# Fitting a minibinder to a sigma-70 region 2 domain protein

How does a small helical protein cover oily patches that lie among positive charges? That is the problem posed by this RNA polymerase sigma-70 region 2 domain-containing protein from Planctomycetia, where exposed leucines and aromatic rings sit beside arginines. All structures and binding outcomes here are computational estimates, and none has been measured.

The target sequence: MDPDPLPADRRALFAECLHAHRGRLFAYVHALVRNLADADDVFQLTALALWRRFDTYDPTRSFLNWALGVARLEAATWLRTRARDRLRFSDDLTELLIEAFAAPTDREASDRRDALPRCVAKLPGGDRELLHECYQTGTDVAAVAARLGRSPSSVHNSLRRIRRVLFECIERTVARGARGTT

The starting binder, with 65 residues and three helices: MTLFEYLEDVRDKFFSLYLNTGSTEDADYYFSNFMKTERRLKAIRDAGAENDEEAQIAVIAELRR

The predicted pose of the binder on its target:
Amino acid sequence: MDPDPLPADRRALFAECLHAHRGRLFAYVHALVRNLADADDVFQLTALALWRRFDTYDPTRSFLNWALGVARLEAATWLRTRARDRLRFSDDLTELLIEAFAAPTDREASDRRDALPRCVAKLPGGDRELLHECYQTGTDVAAVAARLGRSPSSVHNSLRRIRRVLFECIERTVARGARGTT
Amino acid sequence: MTLFEYLEDVRDKFFSLYLNTGSTEDADYYFSNFMKTERRLKAIRDAGAENDEEAQIAVIAELRR
């Protein structure tokens, strides 16, 4: 039985498209609304809005670009109605942030990602371990600092140095790959 | 929470998402946004603008790519 206005073949297509892009759509929403529970709520509203509009979706268009447009509207509504108590950004700044995080992945993103493990391997072992400990899910830098017998300020300074080293290494690696391995 | 602090939170969030995903396509998106946000933070810090929201907005607008 088909319980909604979409035919069964369009429902299956929608489910496949949403599943293929769920991670990127959720991450976009989560970055804007900050906490996981609110991000889940806004994402569910986004998915519902996409479902309701899918019968008018032109399949010659990018599903991801269309879906990001809908997610942008839902996140903007949430930011205007709920975030005024928690985030104090102007409407213009809110729109700027929404667009900044919706930007397409650039051509070199895969090359930069592939360079990271090699650049991390060049770090001294202590720096490498600090990087991984500080970026685990739910990590509090103060807790890492306490475990290492360091001040939080000292750990933040180390991370800033490590990120600078990694950023420069990644950019050099990608530049060399673009011109061929030399 | 300041705009600079918000960007620091976003940077860390994208890197954490990258580390915790099994999806290659999602990893590219997460890592790309980690790098873009780190560039924005670096530009703000290099300009000494950590407490200057208007300068921070200008950096974000300039580095939207």
């Amino acid at each position: 039985m088909d319980p909604d206005p979409l035919p069964a073949d369009r429902r299956a297509l929608f489910a496949e498209c949403l599943h293929a892009h769920r991670g990127r759509l959720f991450a976009y929403v989560h970055a804007l609304v900050r906490n996981l529970a609110d991000a889940d709520d806004v994402f569910q509203l986004t998915a519902l809005a996409l479902w309701r509009r899918f019968d008018t979706y032109d399949p010659t268009r990018s599903f991801l670009n269309w879906a990001l447009g809908v997610a942008r509207l839902e996140a903007a509504t949430w930011l205007r109605t709920r975030a005024r108590d928690r985030l104090r950004f102007s409407d213009d700044l809110t729109e700027l942030l929404i667009e900044a995080f919706a930007a397409p992945t650039d051509r070199e993103a895969s090359d930069r990602r592939d360079a990271l493990p090699r650049c991390v391997a060049k770090l001294p072992g202590g720096d490498r371990e600090l990087l991984h400990e500080c970026y685990q899910t739910g990590t509090d830098v103060a807790a890492v600092a306490a475990r290492l017998g360091r001040s939080p300020s000292s750990v933040h300074n180390s991370l800033r140095r490590i990120r600078r080293v990694l950023f420069e290494c990644i950019e050099r690696t990608v530049a060399r790959g673009a011109r061929g391995t030399t | 929470m300041t705009l600079f602090e918000y960007l620091e939170d976003v940077r860390d969030k994208f890197f954490s998402l990258y580390l915790n995903t099994g999806s290659t396509e999602d990893a590219d998106y997460y890592f790309s946004n980690f790098m873009k946000t780190e560039r924005r933070l670096k530009a703000i810090r290099d300009a000494g603008a950590e407490n200057d929201e208007e300068a921070q907005i200008a950096v974000i607008a300039e580095l939207r790519r």

Each design is made from and compared with the reference, the best binder so far, which is initially the starting sequence.

## Contacts along the binder's first two helices

Which way, if any, does D26T/R39M move binding?

Result: Downward, in the prediction. In the binder's second helix, Asp26 only grazes the target, while Arg39 rests on target Phe167 and forms a salt bridge with Glu171, though near the like-charged Arg112. Methionine cannot keep that bridge, which may matter, but no reliable pose emerges to show it.

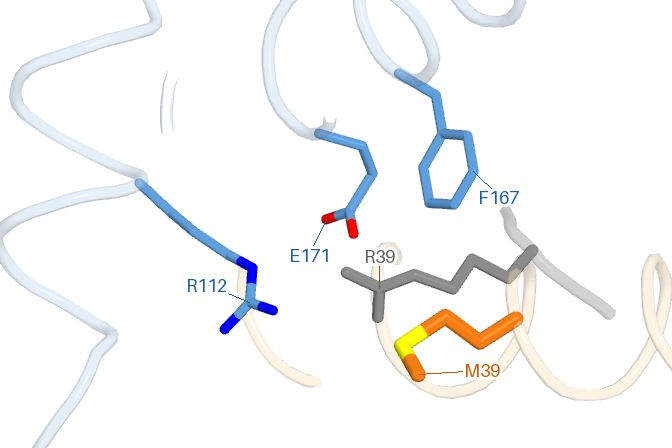
R39M by target Arg112, Phe167 and Glu171, with the old side chain gray, the new one orange and target residues blue. Dashes in these pictures mark polar contacts in a single prediction; a bond that most other predictions lack is treated as absent in the text.

Is L3V/F15M a poorer binder than the reference?

Result: Yes, it is predicted to be poorer. In the first helix, binder Leu3 lies against target Phe89 and Leu93, and binder Phe15 against Leu116 and Tyr135. A shorter side chain and a lost ring could each loosen the packing, though the variant's placement is uncertain.

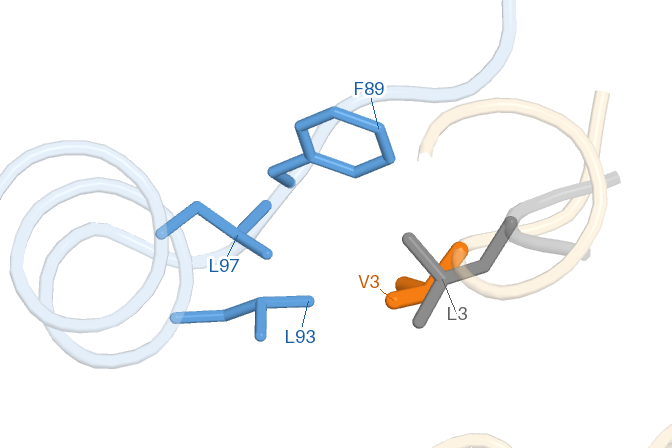
L3V near target Phe89, Leu93 and Leu97.

Does V10F/Y30A damage the interface?

Result: Yes, modelled binding suffers. Binder Val10 meets target Phe101, and binder Tyr30 covers Ala27. Phenylalanine may crowd the first spot while alanine uncovers the second, but there is no dependable pose to check.

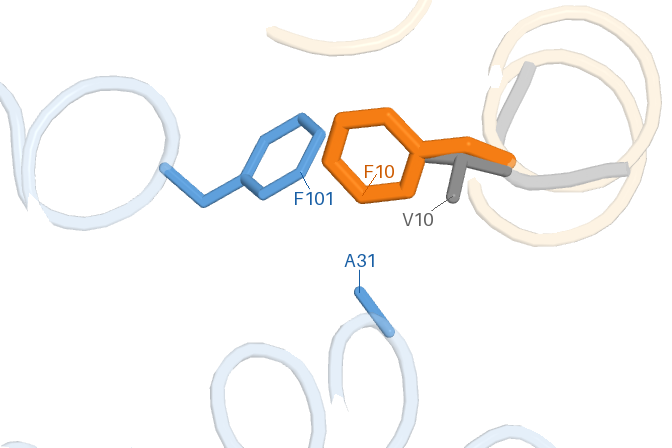
V10F laid onto the earlier design's pose, by target Ala31 and Phe101.

## Around target Arg24 and Ala31

Is it true that Y29W/I57Y binds more poorly than the reference?

Result: Yes, according to the prediction. Binder Tyr29 lies against target Arg24 and Ala27 and hydrogen-bonds to the backbone of Phe101. Ile57, in the binder's third helix, touches target Leu93. Both replacements are bulkier and may fit badly; the model cannot place the variant with confidence.

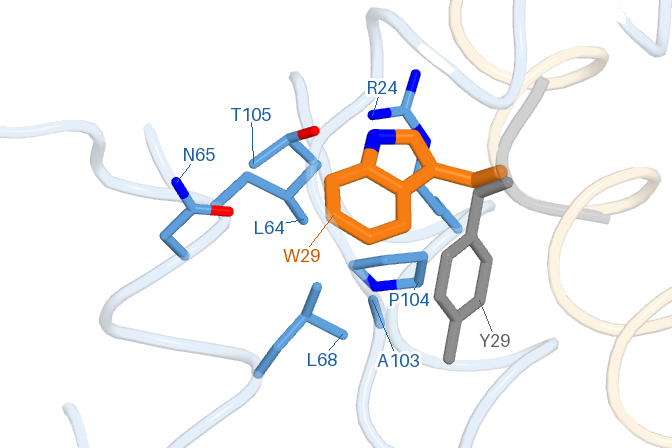
Y29W near target Arg24, Leu68, Pro104 and Thr105.

Does Y29R/F31E improve affinity?

Result: No, predicted affinity is about steady, and the reference stays. Binder Arg29 gives up the tyrosine's contacts for target Leu68 and Pro104. Binder Glu31 trades the ring's packing against target Arg112, Arg113, Leu116 and Ile170 for a salt bridge with Arg112. Gains may offset losses, so neither ring appears indispensable in this pairing.

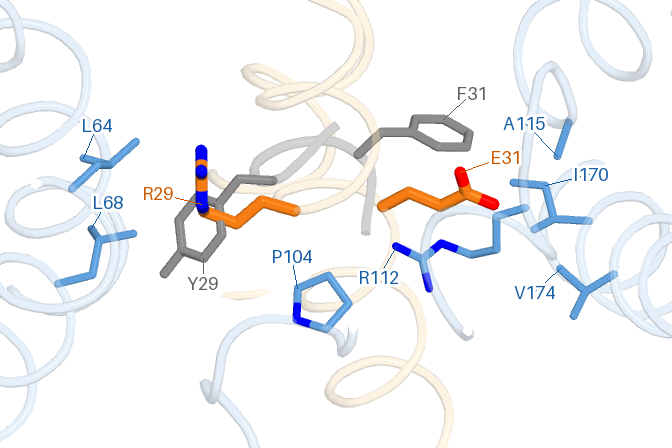
Y29R/F31E with target Leu68, Pro104, Arg112 and Ile170.

In what direction does K13Y/Y18L shift binding?

Result: Sharply upward, as computed, and this becomes the reference. In the first helix, binder Lys13 packs only against target Ala31, whereas Tyr13 spreads over Ala27, His30, Ala31 and Arg34 and hydrogen-bonds to His30. A broad ring with a polar tip plausibly suits this mixed surface. Binder Leu18 keeps target Leu116 but releases Arg113, and binder Asp26 gains a salt bridge with target Arg24. The credit cannot be divided between the swaps.

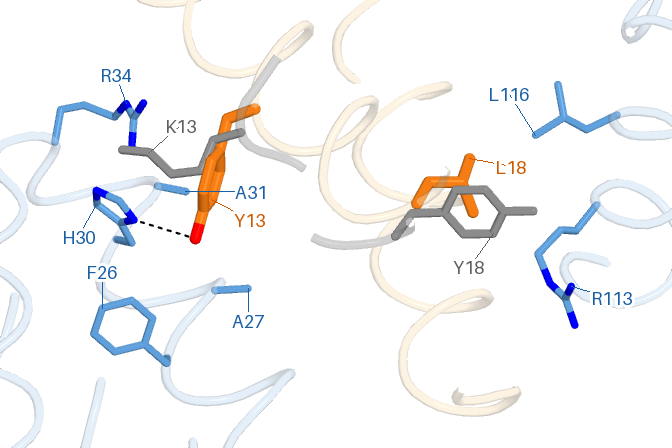
K13Y/Y18L with target Ala27, His30, Ala31, Arg34, Arg113 and Leu116.

Is D26L/Y29I a weaker binder than this reference?

Result: Yes, far weaker in the prediction, with no trustworthy pose. Leucine cannot replace binder Asp26 in the bridge to target Arg24, and isoleucine lacks the hydroxyl that binder Tyr29 offers the Phe101 backbone. Losing both polar links may explain the fall.

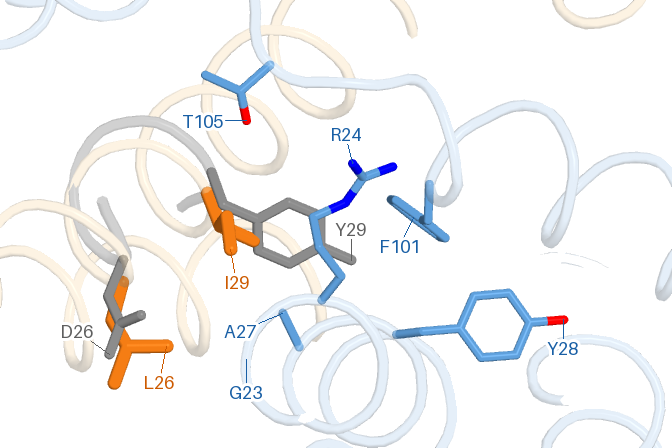
D26L/Y29I near target Arg24, Ala27 and Phe101.

Does T24S/E25D harm the interface?

Result: No, binding is expected to hold, and the reference is unchanged. At the start of the second helix, binder positions 24 and 25 just brush target Arg113 and Arg24 respectively, both before and after. Trimming such peripheral side chains while preserving their chemistry seems to matter little.

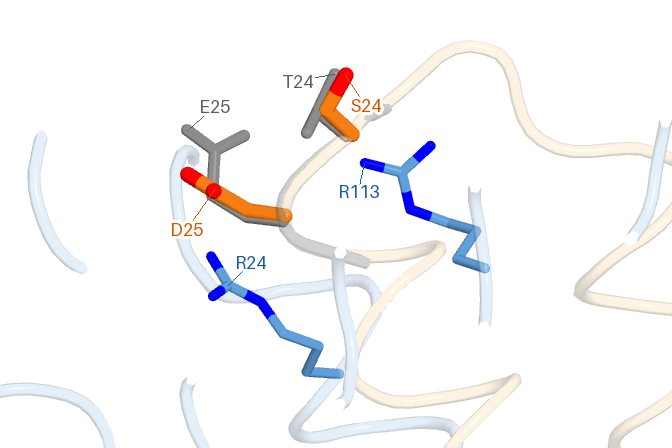
T24S/E25D beside target Arg24 and Arg113.

Would a colleague be right that F14Y/E38T binds more poorly?

Result: Yes, predicted binding is much poorer. Yet binder position 14 still touches target Ala31 and Phe101, and position 38 still touches Phe167, so the contacts do not explain it. Burying a new hydroxyl, or removing a negative charge near target arginines, could be costly.

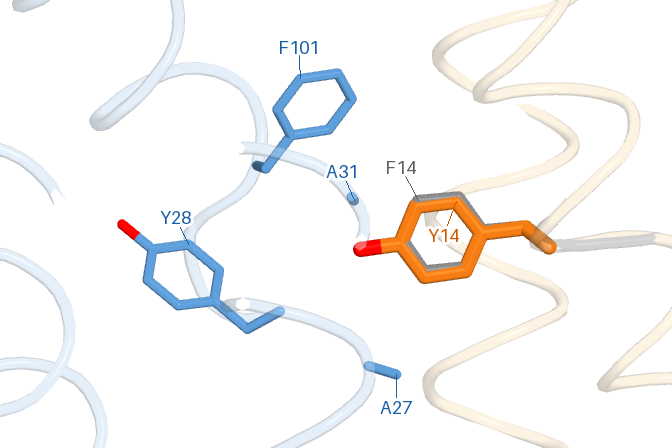
F14Y among target Ala27, Tyr28, Ala31 and Phe101.

## The target's Phe89 loop and the Leu116–Tyr135 surface

Does M1F/L18I strengthen binding?

Result: No, computed affinity drops. At the binder's tip, Phe1 reaches target Leu87, where methionine has no stable partner. But binder Ile18 only skims target Leu116, which leucine packs against. Branching closer to the backbone may cost more than the new ring adds.

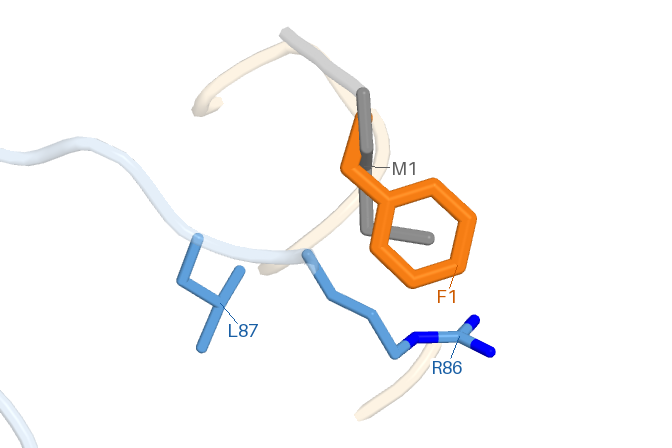
M1F beside target Arg86 and Leu87.

Which way does Y6N/S16Y take binding?

Result: Far downward, in the model, which settles on no convincing pose. Binder Tyr6 hydrogen-bonds to the backbone of target Ala31 and contacts Arg34, Phe89 and Leu97. Binder Ser16 hydrogen-bonds to the backbone of target Tyr135. Asparagine may be too short for the first site, and tyrosine too large for the second.

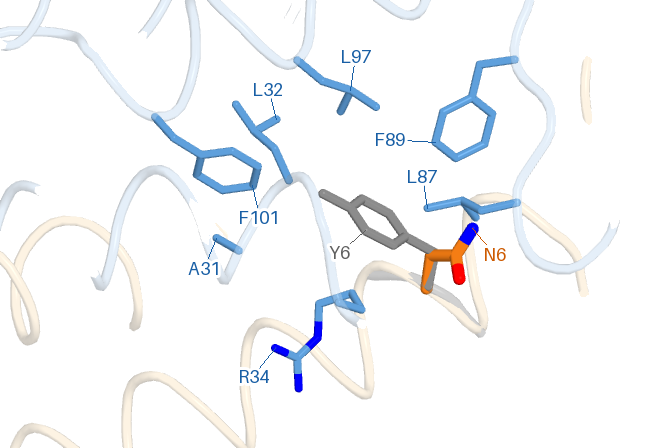
Y6N laid onto the earlier design's pose, near target Ala31, Arg34, Phe89 and Leu97.

Is F15W/D26Y a poorer binder than the reference?

Result: Yes, it is predicted to be far poorer. Binder Trp15 keeps target Leu131 and Arg163 and adds Ile162 and Leu166, but leaves Tyr135. Binder Tyr26 touches target Gly23 in place of the Arg24 salt bridge. Binder Val10 and Tyr13 also lose target Ala31, suggesting that the added bulk unsettles the fit.

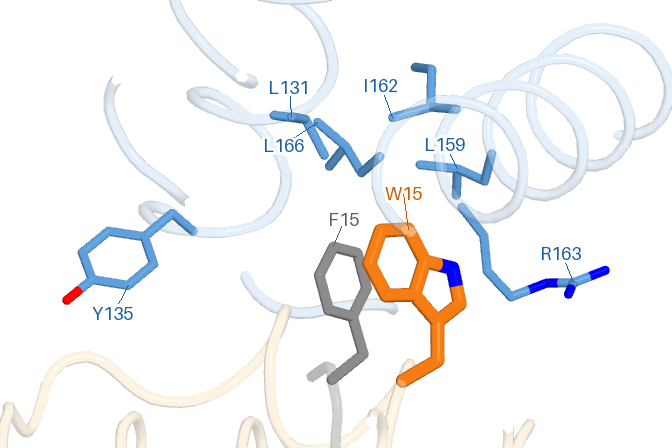
F15W among target Leu131, Tyr135, Ile162, Arg163 and Leu166.

Does F31I/K36T damage the interface?

Result: No, predicted binding benefits, and this becomes the reference. In the second helix, binder Ile31 keeps target Arg112 but drops the ring's contacts with Arg113 and Ile170. Binder Thr36 loses lysine's faint touch on target Ala103 and Pro104. Elsewhere, binder Asp12 gains a hydrogen bond to target Tyr135. Smaller side chains may let the helices settle, or less positive charge may suit this arginine-rich site.

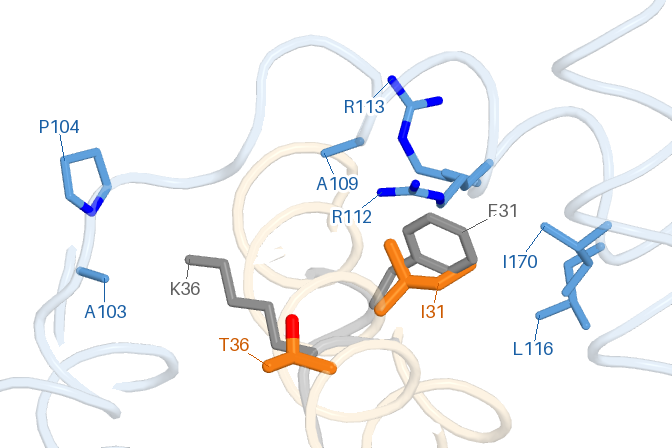
F31I/K36T near target Ala103, Pro104, Arg112, Arg113 and Ile170.

Is it fair to say that Y6E/F15L binds more weakly?

Result: Yes, modelled binding is weaker. Binder Glu6 finds no lasting partner where tyrosine bonds to the target's Ala31 backbone and contacts Arg34, Phe89, Leu97 and Phe101. Binder Leu15 keeps target Tyr135 and Arg163 but loses Leu131 and Leu166. Both swaps remove a ring from largely oily surroundings, a likely cause.

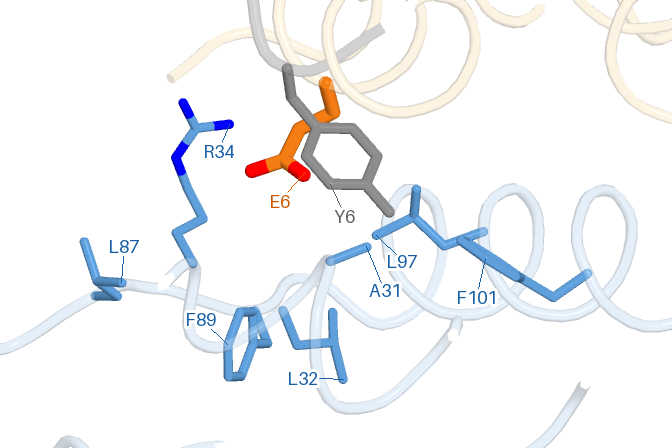
Y6E near target Ala31, Arg34, Phe89, Leu97 and Phe101.

Does Y6S/R40E raise affinity?

Result: No, computed affinity falls steeply. Binder Ser6 only grazes target Arg34, and nearby binder Leu3 loses Phe89. Binder Glu40 gives up arginine's marginal contact with target Ala100. The missing tyrosine is the likelier cause, consistent with the other swaps at position 6, though none is tested alone.

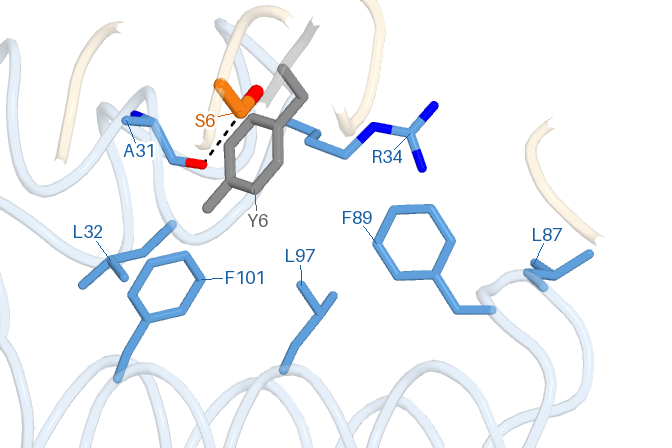
Y6S near target Ala31, Arg34, Phe89 and Leu97.

## The target's arginines and the binder's loops

Where does R11Y/Y29E move binding?

Result: Far downward, by prediction. Binder Tyr11 removes a like-charge pairing with target Arg163 and hydrogen-bonds to its backbone. But binder Glu29 loses target Arg24 and the Phe101 backbone bond, merely brushing Thr105. The pose shifts, and binder Tyr13 leaves target His30 and Arg34, which may outweigh the local gain.

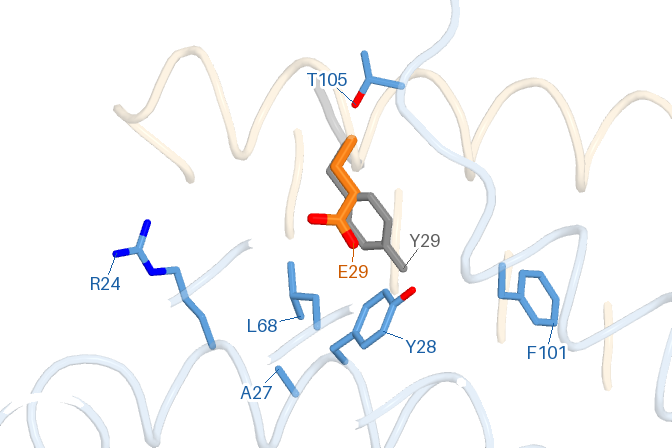
Y29E near target Arg24, Phe101 and Thr105.

Is S23D/E50T a poorer binder than the reference?

Result: No, it is predicted to be better and becomes the reference. Both positions lie in binder loops, with no stable target contact before or after, so any effect is presumably indirect. Binder Met1 gains a backbone hydrogen bond with target Arg86, while binder Tyr6 loses Leu97 and Phe101 and Asp12 loses its bond to Tyr135. These shifts give no clear explanation.

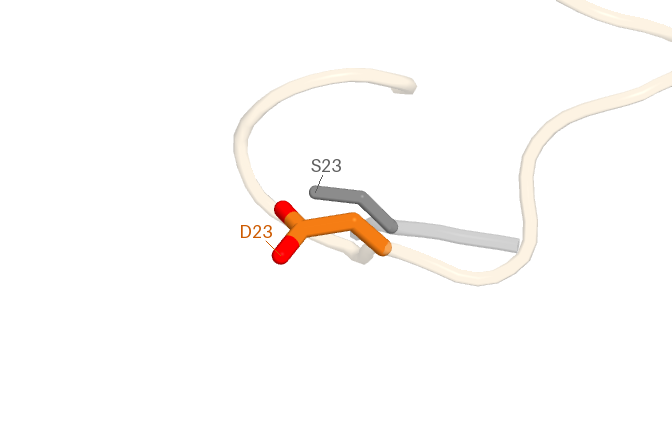
S23D, with no target residue close enough to be drawn.

Does D28Y/L63G hurt the interface?

Result: Yes, binding is expected to suffer. Binder Tyr28 spreads over target Thr105, Ala109, Ser110 and Arg113 but forfeits aspartate's salt bridge with Arg113. In the third helix, binder Gly63 scarcely reaches target Leu96, whereas leucine covers Leu96 and Leu97. Glycine may also weaken the helix.

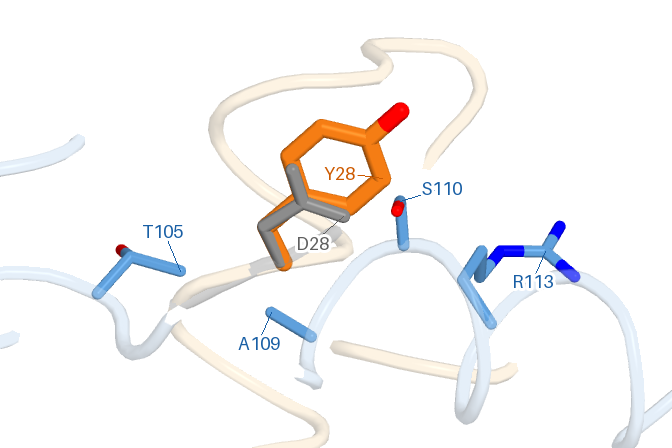
D28Y by target Thr105, Ala109, Ser110 and Arg113.

## What this target wants from a binder

The best design carries K13Y/Y18L/S23D/F31I/K36T/E50T. It has a confidently modelled interface and is predicted to bind far better than the start.

Its sequence: MTLFEYLEDVRDYFFSLLLNTGDTEDADYYISNFMTTERRLKAIRDAGATNDEEAQIAVIAELRR

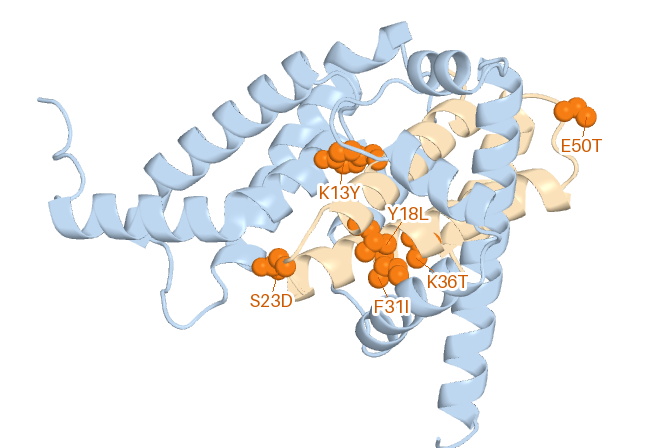
The final complex, with the target pale blue, the binder pale orange and side chains that differ from the start as orange spheres.

Because every swap is tested in a pair, each preference is an inference. The predictions favor a first helix that presents rings: binder Tyr6 and Tyr13 around target Ala31 and Arg34, Phe14 against Phe101, and Phe15 between Leu131 and Tyr135. They also favor aliphatic side chains, with binder Leu3 on target Phe89, Val10 by Phe101, Leu18 on Leu116 and Leu63 on Leu96 and Leu97.

In the second helix, they favor binder Asp28 opposite target Arg113, Arg39 opposite Glu171, and keeping Asp26, although its bridge to Arg24 is not present in every model. Binder Tyr29 is worth retaining, since only the design with arginine there holds level. Position 31 needs no ring, and the conservative swaps at 24 and 25 are tolerated.

The predictions weigh against small or acidic residues at binder position 6, resizing Phe15, and trading salt bridges for bulk. Touching more of the target does not by itself make a better design.